# Designing a minibinder for a DUF5063 protein

A helical tryptophan, with its broad aromatic ring, is the landmark of this site on a DUF5063 domain-containing protein from Bacteroidota. All structures and binding outcomes here come from prediction; none is measured in an experiment.

Target: MSELRKLIDGITEFGTNPNVELDDNTEILKKQLVGIYHEFLNVEPEFDDGDFEEEPDFDYKKILKNVKFNFPDFGWYSTILDTNQMEPNVEIGIGDELDDLTDIIKDLLEIKWRMENTTEKDAIWHFELKMRTHAEQHIVDLLKRLKERNG

Starting 70-residue minibinder: EADEKRRRLKKAFKAILAAAGASDPEIDDEIDEMSVEELVSRMEDFVSFHPRFRRQRRRLLRLIRRLAGE

Structure prediction before any mutation:
């Protein structure tokens, strides 16, 4: 089993199992998110032009419910929307640890489905695509937030 | 391979629309009829002006160009 697949399995468990019993779920999650980002930076995707089925539309609300059970203290946080802006033009937004992780897990479940139902090449190509279009920003936002939670 | 290029650009456009919460079967049908040149132009416009991508705009433009064979 590839390192990427192990990381995907670990992270998505938080969204499919309401009762993940690790010594410290948050510390394990941080390590897994760093690992996923490392895999993304080293990915060498190749397009697989096969005729594959579309992945299922995984239910955001079901994933969110499990994430809430596993991380009951996750919630909103302040974030700077454009780090190139300086005072007085700084735009402040609201992030949400629950949404960040749920969005990440939903994208990774789609990749896991492709690893199981299409080809490894197809899954890797879509992994890079989903990271660049959606999950990467959630990962970096969540990592920064998780670091800042306890100083 | 213009046909392969077109197919990967379609998948990228659908992913970009999904990331913005803008997926729509009617838009998917329009995408299926677009040329490579239309796909690149429409994706670049969407990424350039949609607020969802403000923090990844330059990187997405590079991705689109890479998928177009640059």
């Amino acid at each position: 089993m590839s390192e990427l697949r192990k990381l995907i399995d670990g992270i998505t468990e938080f969204g499919t199992n309401p009762n993940v019993e690790l010594d410290d779920n948050t510390e394990i999650l941080k390590k897994q998110l760093v690992g996923i980002y490392h895999e993304f930076l080293n990915v060498e995707p190749e397009f697989d032009d096969g005729d594959f089925e579309e992945e299922p539309d995984f239910d955001y609300k079901k994933i969110l419910k499990n994430v809430k059970f596993n991380f009951p203290d996750f919630g909103w946080y302040s974030t700077i929307l454009d780090t190139n802006q300086m005072e007085p033009n700084v735009e402040i937004g609201i992030g949400d640890e629950l949404d960040d992780l749920t969005d990440i897990i939903k994208d990774l479940l789609e990749i896991k489905w492709r690893m199981e139902n299409t080809t490894e090449k197809d899954a890797i190509w879509h992994f890079e695509l989903k990271m660049r279009t959606h999950a990467e920003q959630h990962i970096v936002d969540l990592l920064k937030r998780l670091k800042e939670r306890n100083g | 391979e213009a046909d392969e290029k077109r197919r990967r650009l379609k998948k990228a456009f659908k992913a970009i629309l999904a990331a913005a919460g803008a997926s729509d079967p009617e838009i998917d049908d329009e995408i299926d009829e677009m040329s490579v040149e239309e796909l690149v132009s429409r994706m670049e416009d969407f990424v350039s002006f949609h607020p969802r991508f403000r923090r990844q705009r330059r990187r997405l433009l590079r991705l689109i160009r890479r998928l177009a064979g640059e």

The tryptophan is target W125, on a helix with E128, L129, R132 and T133. The site also includes a loop bearing F47 and D49. The binder engages it through helix 1, helix 4 and the loop preceding helix 4. Each candidate makes swaps in the binder and is compared with the baseline, the best design so far.

## Candidate 1

What happens with R8W, R59Y and L63Q?

Result: A large predicted loss, with no reliable pose. In the baseline, binder R8 lies against target F47 and W125, R59 pairs with target E136, and L63 meets target R132. Removing that salt bridge may matter, but the swaps cannot be separated.

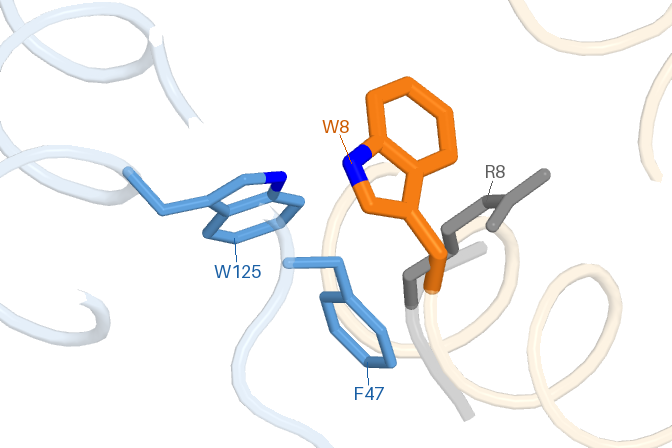
R8W beside target F47 and W125, with the old side chain gray, the new one orange and target residues blue. Here and below, any dashes link polar atoms that lie close in one sampled model; the description keeps to bonds found in a majority of the models.

## Candidate 2

How do R7F and A12L fare in helix 1?

Result: The calculation strongly disfavors them and finds no convincing placement. Phenylalanine cannot keep the salt bridge from binder R7 to target D49, and leucine adds bulk where A12 only grazes target L129.

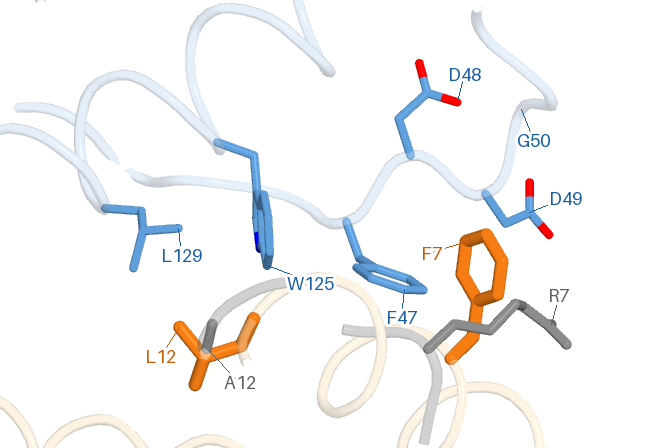
R7F and A12L near target F47, D49 and L129.

## Candidate 3

What do Q56N and L63R do?

Result: Binding is predicted to be much worse, and the pose is uncertain. Asparagine shortens a loop residue that hydrogen-bonds to the backbone of target T133. Arginine brings positive charge toward target R132, which could repel it.

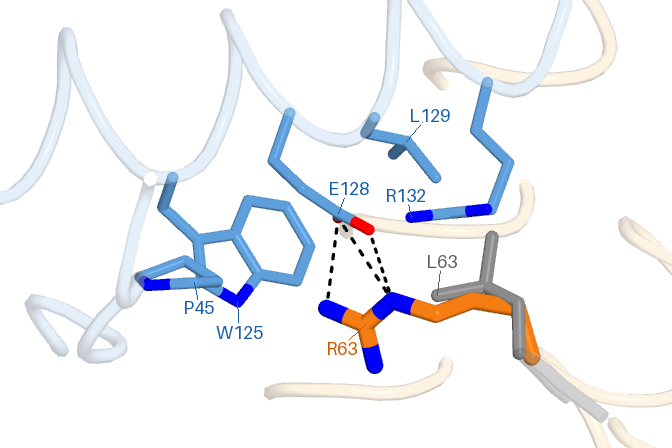
L63R near target E128, L129 and R132.

## Candidate 4

What follows from A15L and L63D?

Result: This is a far poorer predicted binder, lacking a trustworthy pose. Binder A15 sits against target L129, where leucine may not fit. Aspartate could in principle attract target R132, but sacrifices the nonpolar surface of binder L63.

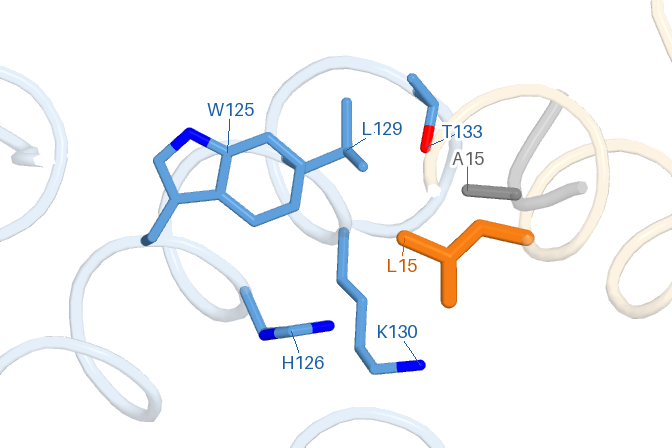
A15L near target H126, L129 and K130.

## Candidate 5

How does the binder respond to R8G and L60S?

Result: The pair is expected to reduce affinity. Glycine leaves target F47 and W125 scarcely touched at position 8, and generally weakens helices. Serine still reaches target T133, but binder A19 loses hold of target T133 and H134.

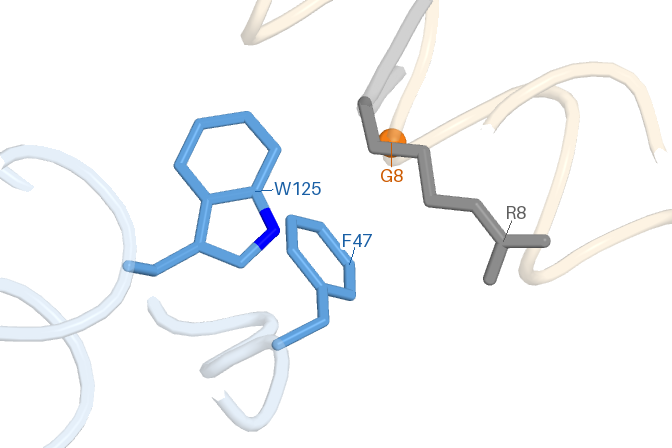
R8G beside target F47 and W125.

## Candidate 6

What is the effect of E4F and R7K?

Result: A predicted gain, and this becomes the baseline. Position 4 still rests on target F47 and D49, without the like charge that faced D49. Lysine keeps the D49 salt bridge, adds one to target D51, lies against F47 and hydrogen-bonds to the backbone of D49 and G50. Both changes plausibly suit this acidic loop.

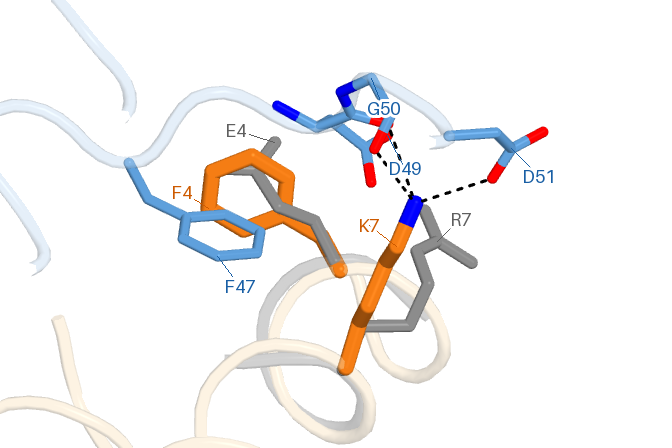
R7K and E4F with target F47, D49, G50 and D51.

## Candidate 7

What comes of F4V and R52A?

Result: The candidate is predicted to bind better and takes over as the baseline. Valine retains contact with target F47 and D49, so a ring seems unnecessary. Binder position 52, in the loop, has no lasting target contact before or after. The contacts leave this gain unexplained.

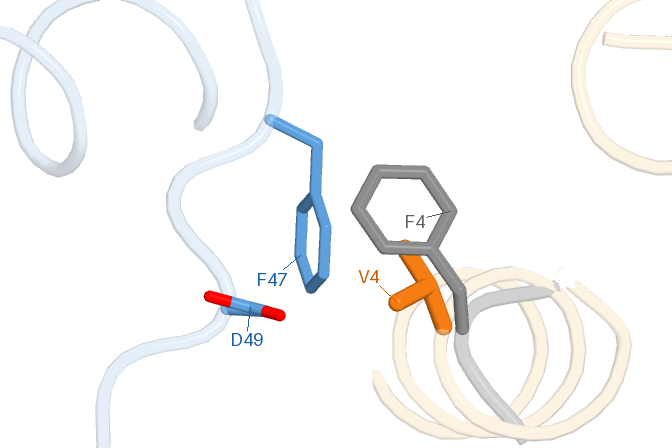
F4V beside target F47 and D49.

## Candidate 8

How do R8K, F53W and L63V compare with the baseline?

Result: They are expected to reduce affinity sharply. Lysine keeps target F47 and W125, valine keeps R132, and tryptophan settles against T133. However, binder K7 loses its backbone hydrogen bonds and trades target D51 for D49, suggesting a looser grip on the loop.

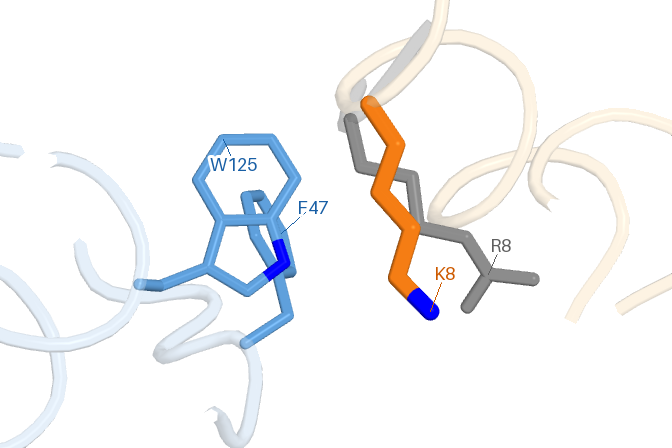
R8K beside target F47 and W125.

## Candidate 9

What happens with K7H and A19P?

Result: A large predicted loss. Histidine hydrogen-bonds to target D49 but gives up lysine's backbone bonds and D51 salt bridge. Proline keeps target H134, loses T133 and may distort helix 1.

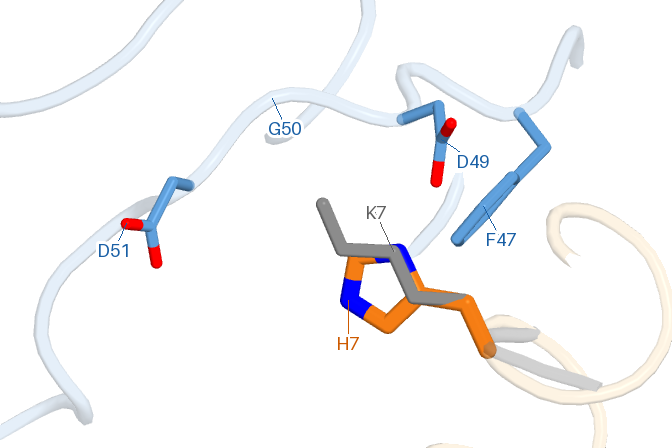
K7H with target F47, D49, G50 and D51.

## Candidate 10

What do A12G and F53M change?

Result: The calculation disfavors them. Glycine, like alanine, just brushes target L129, while methionine loses a marginal contact with target T133. These small differences explain little; glycine may destabilize the helix.

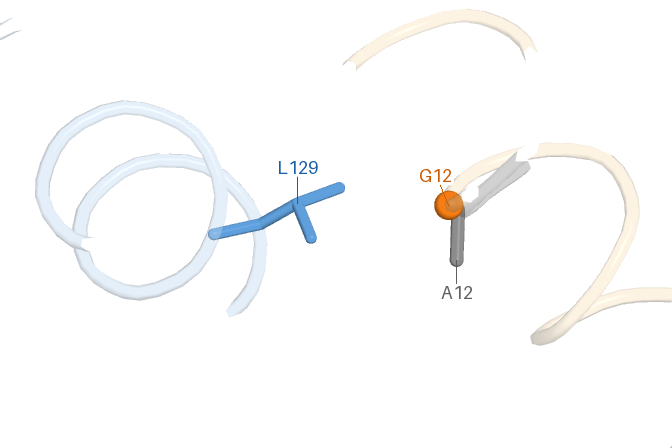
A12G beside target L129.

## Candidate 11

How do K7R, R8N and A12E perform?

Result: The candidate is predicted to bind far worse, without a dependable pose. Arginine works in the starting pose, so suspicion falls more on asparagine, shorter beside target F47 and W125, and glutamate, charged beside nonpolar target L129.

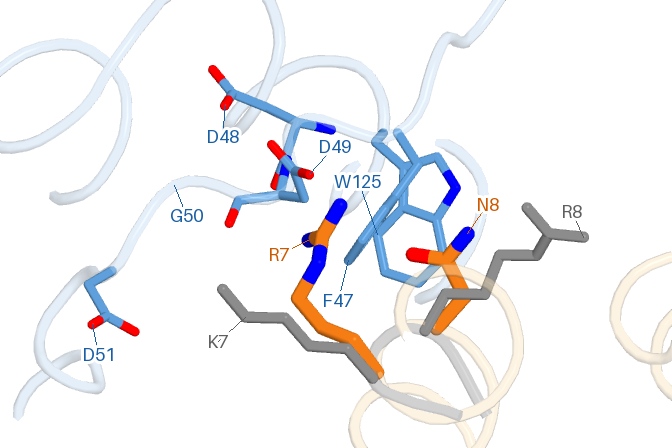
K7R and R8N, laid onto the earlier design's pose, near target F47, D49 and W125.

## Candidate 12

What is the outcome of A15R, R55K and L63G?

Result: They are heavily disfavored by the calculation, which cannot place the binder reliably. Arginine may crowd target L129, and glycine removes the side chain facing target R132. Lysine preserves the charge of binder R55, which pairs with target D141, but shortens its reach.

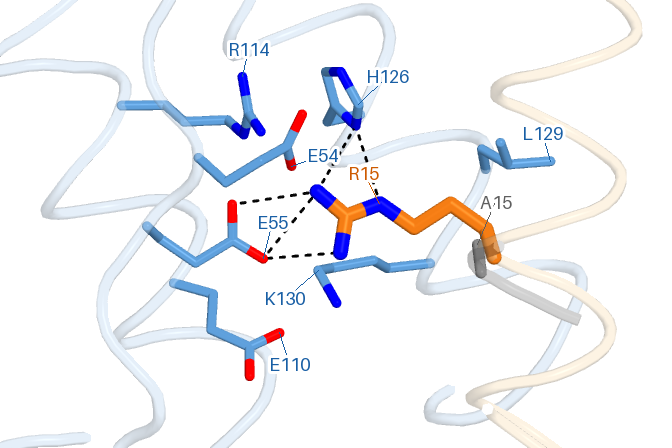
A15R near target H126, L129 and K130.

## Candidate 13

What do R8Q, R55E and L63M bring?

Result: A poorer predicted binder. Glutamine keeps its aromatic neighbors and hydrogen-bonds to target W125, while methionine adds target L129. Glutamate, though, abandons the salt bridge to target D141, bonding to T83 beside like-charged D82. Binder K7 also loses target G50 and D51.

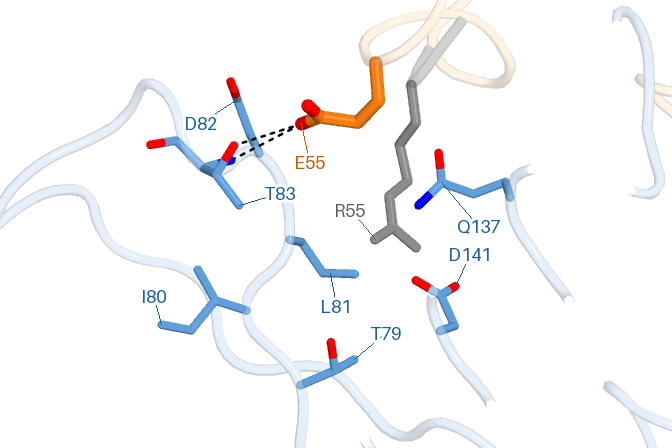
R55E near target D82, T83 and D141.

## Candidate 14

What happens with F53Y and L67F?

Result: Predicted binding is essentially unchanged, and the baseline stands. Tyrosine makes fuller contact with target T133, and phenylalanine, like leucine, rests on target W125. The larger side chains appear to be tolerated without clear benefit.

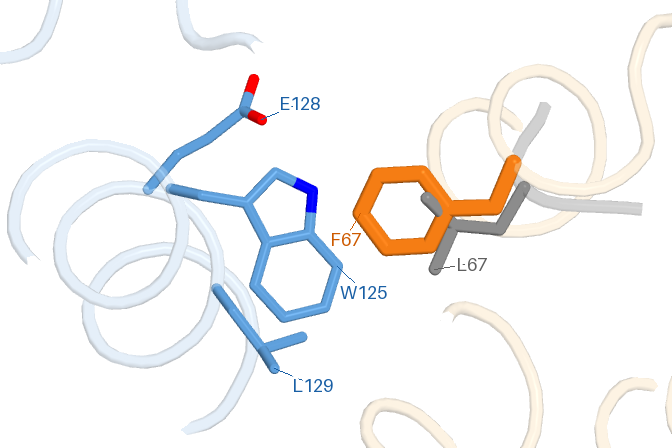
L67F near target W125, E128 and L129.

## Candidate 15

How do K7W and A19V fare?

Result: Expected affinity falls steeply. Valine retains target T133 and H134. Tryptophan keeps only target F47, so losing lysine's hydrogen bonds and salt bridge is the likelier cause.

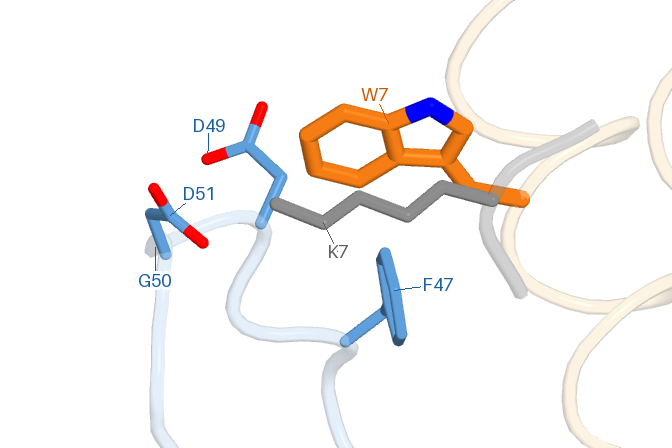
K7W with target F47, D49, G50 and D51.

## Candidate 16

What follows from R55F and L67V?

Result: A large predicted loss. Phenylalanine lies against target L81 and D82 but cannot pair with D141. The shorter valine hardly reaches target W125, and binder Q56 loses its hydrogen bond to the target T133 backbone.

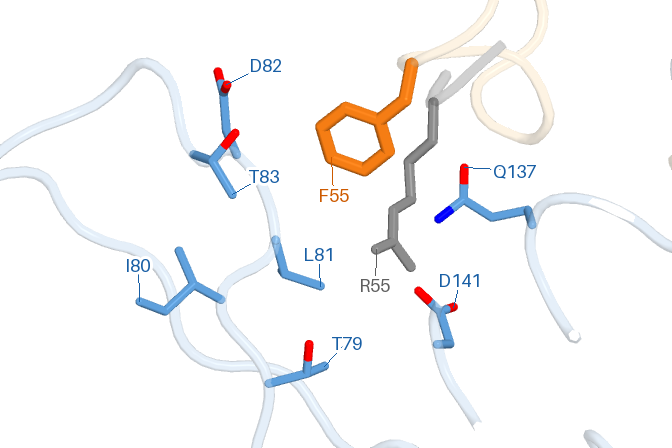
R55F near target L81, D82 and D141.

## Candidate 17

What is the effect of K11I, A18K and L63Y?

Result: The calculation favors this candidate, making it the baseline. Isoleucine keeps target F47 and W125 and adds H126, shedding both a salt bridge to E54 and a like-charge approach to R114. Lysine at previously unengaged position 18 pairs with target E110, despite nearby K106 and K130. Tyrosine spreads across target E128, L129 and R132. Broader packing may help, but no swap is tested alone.

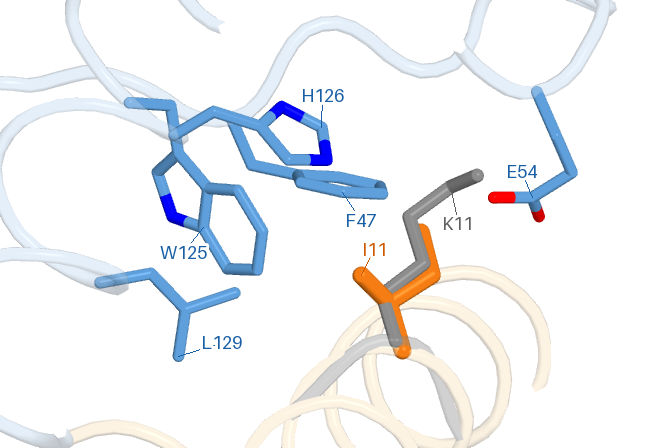
K11I with target F47, W125 and H126.

## The best design

Candidate 17 is the best overall, with a confidently modelled interface and far better predicted binding than the start. It carries E4V, R7K, K11I, A18K, R52A and L63Y.

Final sequence: EADVKRKRLKIAFKAILKAAGASDPEIDDEIDEMSVEELVSRMEDFVSFHPAFRRQRRRLLRYIRRLAGE

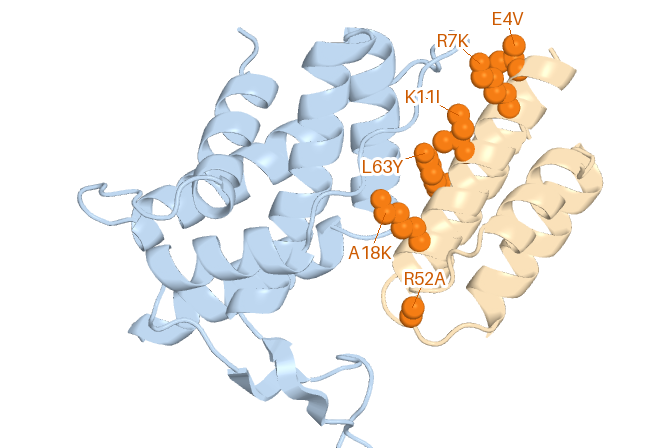
The final complex, with the target pale blue, the binder pale orange and side chains differing from the start as orange spheres.

## What this target wants

Because the swaps come in groups, these preferences are inferences. The predictions favor covering target F47 and W125 with nonpolar surface: binder V4, I11, the long stem of R8, and leucine or phenylalanine at 67. Along the target helix, they favor small residues at binder positions 15 and 19, leucine at 60 and a broad tyrosine at 63.

Around this core, they favor complementary charges: binder K7 at the acidic D49 loop, K18 near target E110, and R55 paired with target D141. Binder R54 and R66 keep salt bridges to target E91 and E128, though neither is varied.

The calculations argue against rings at binder position 7, glutamate or phenylalanine at 55, bulk at 15, small or charged residues at 63, and glycine or proline in the contacting helices.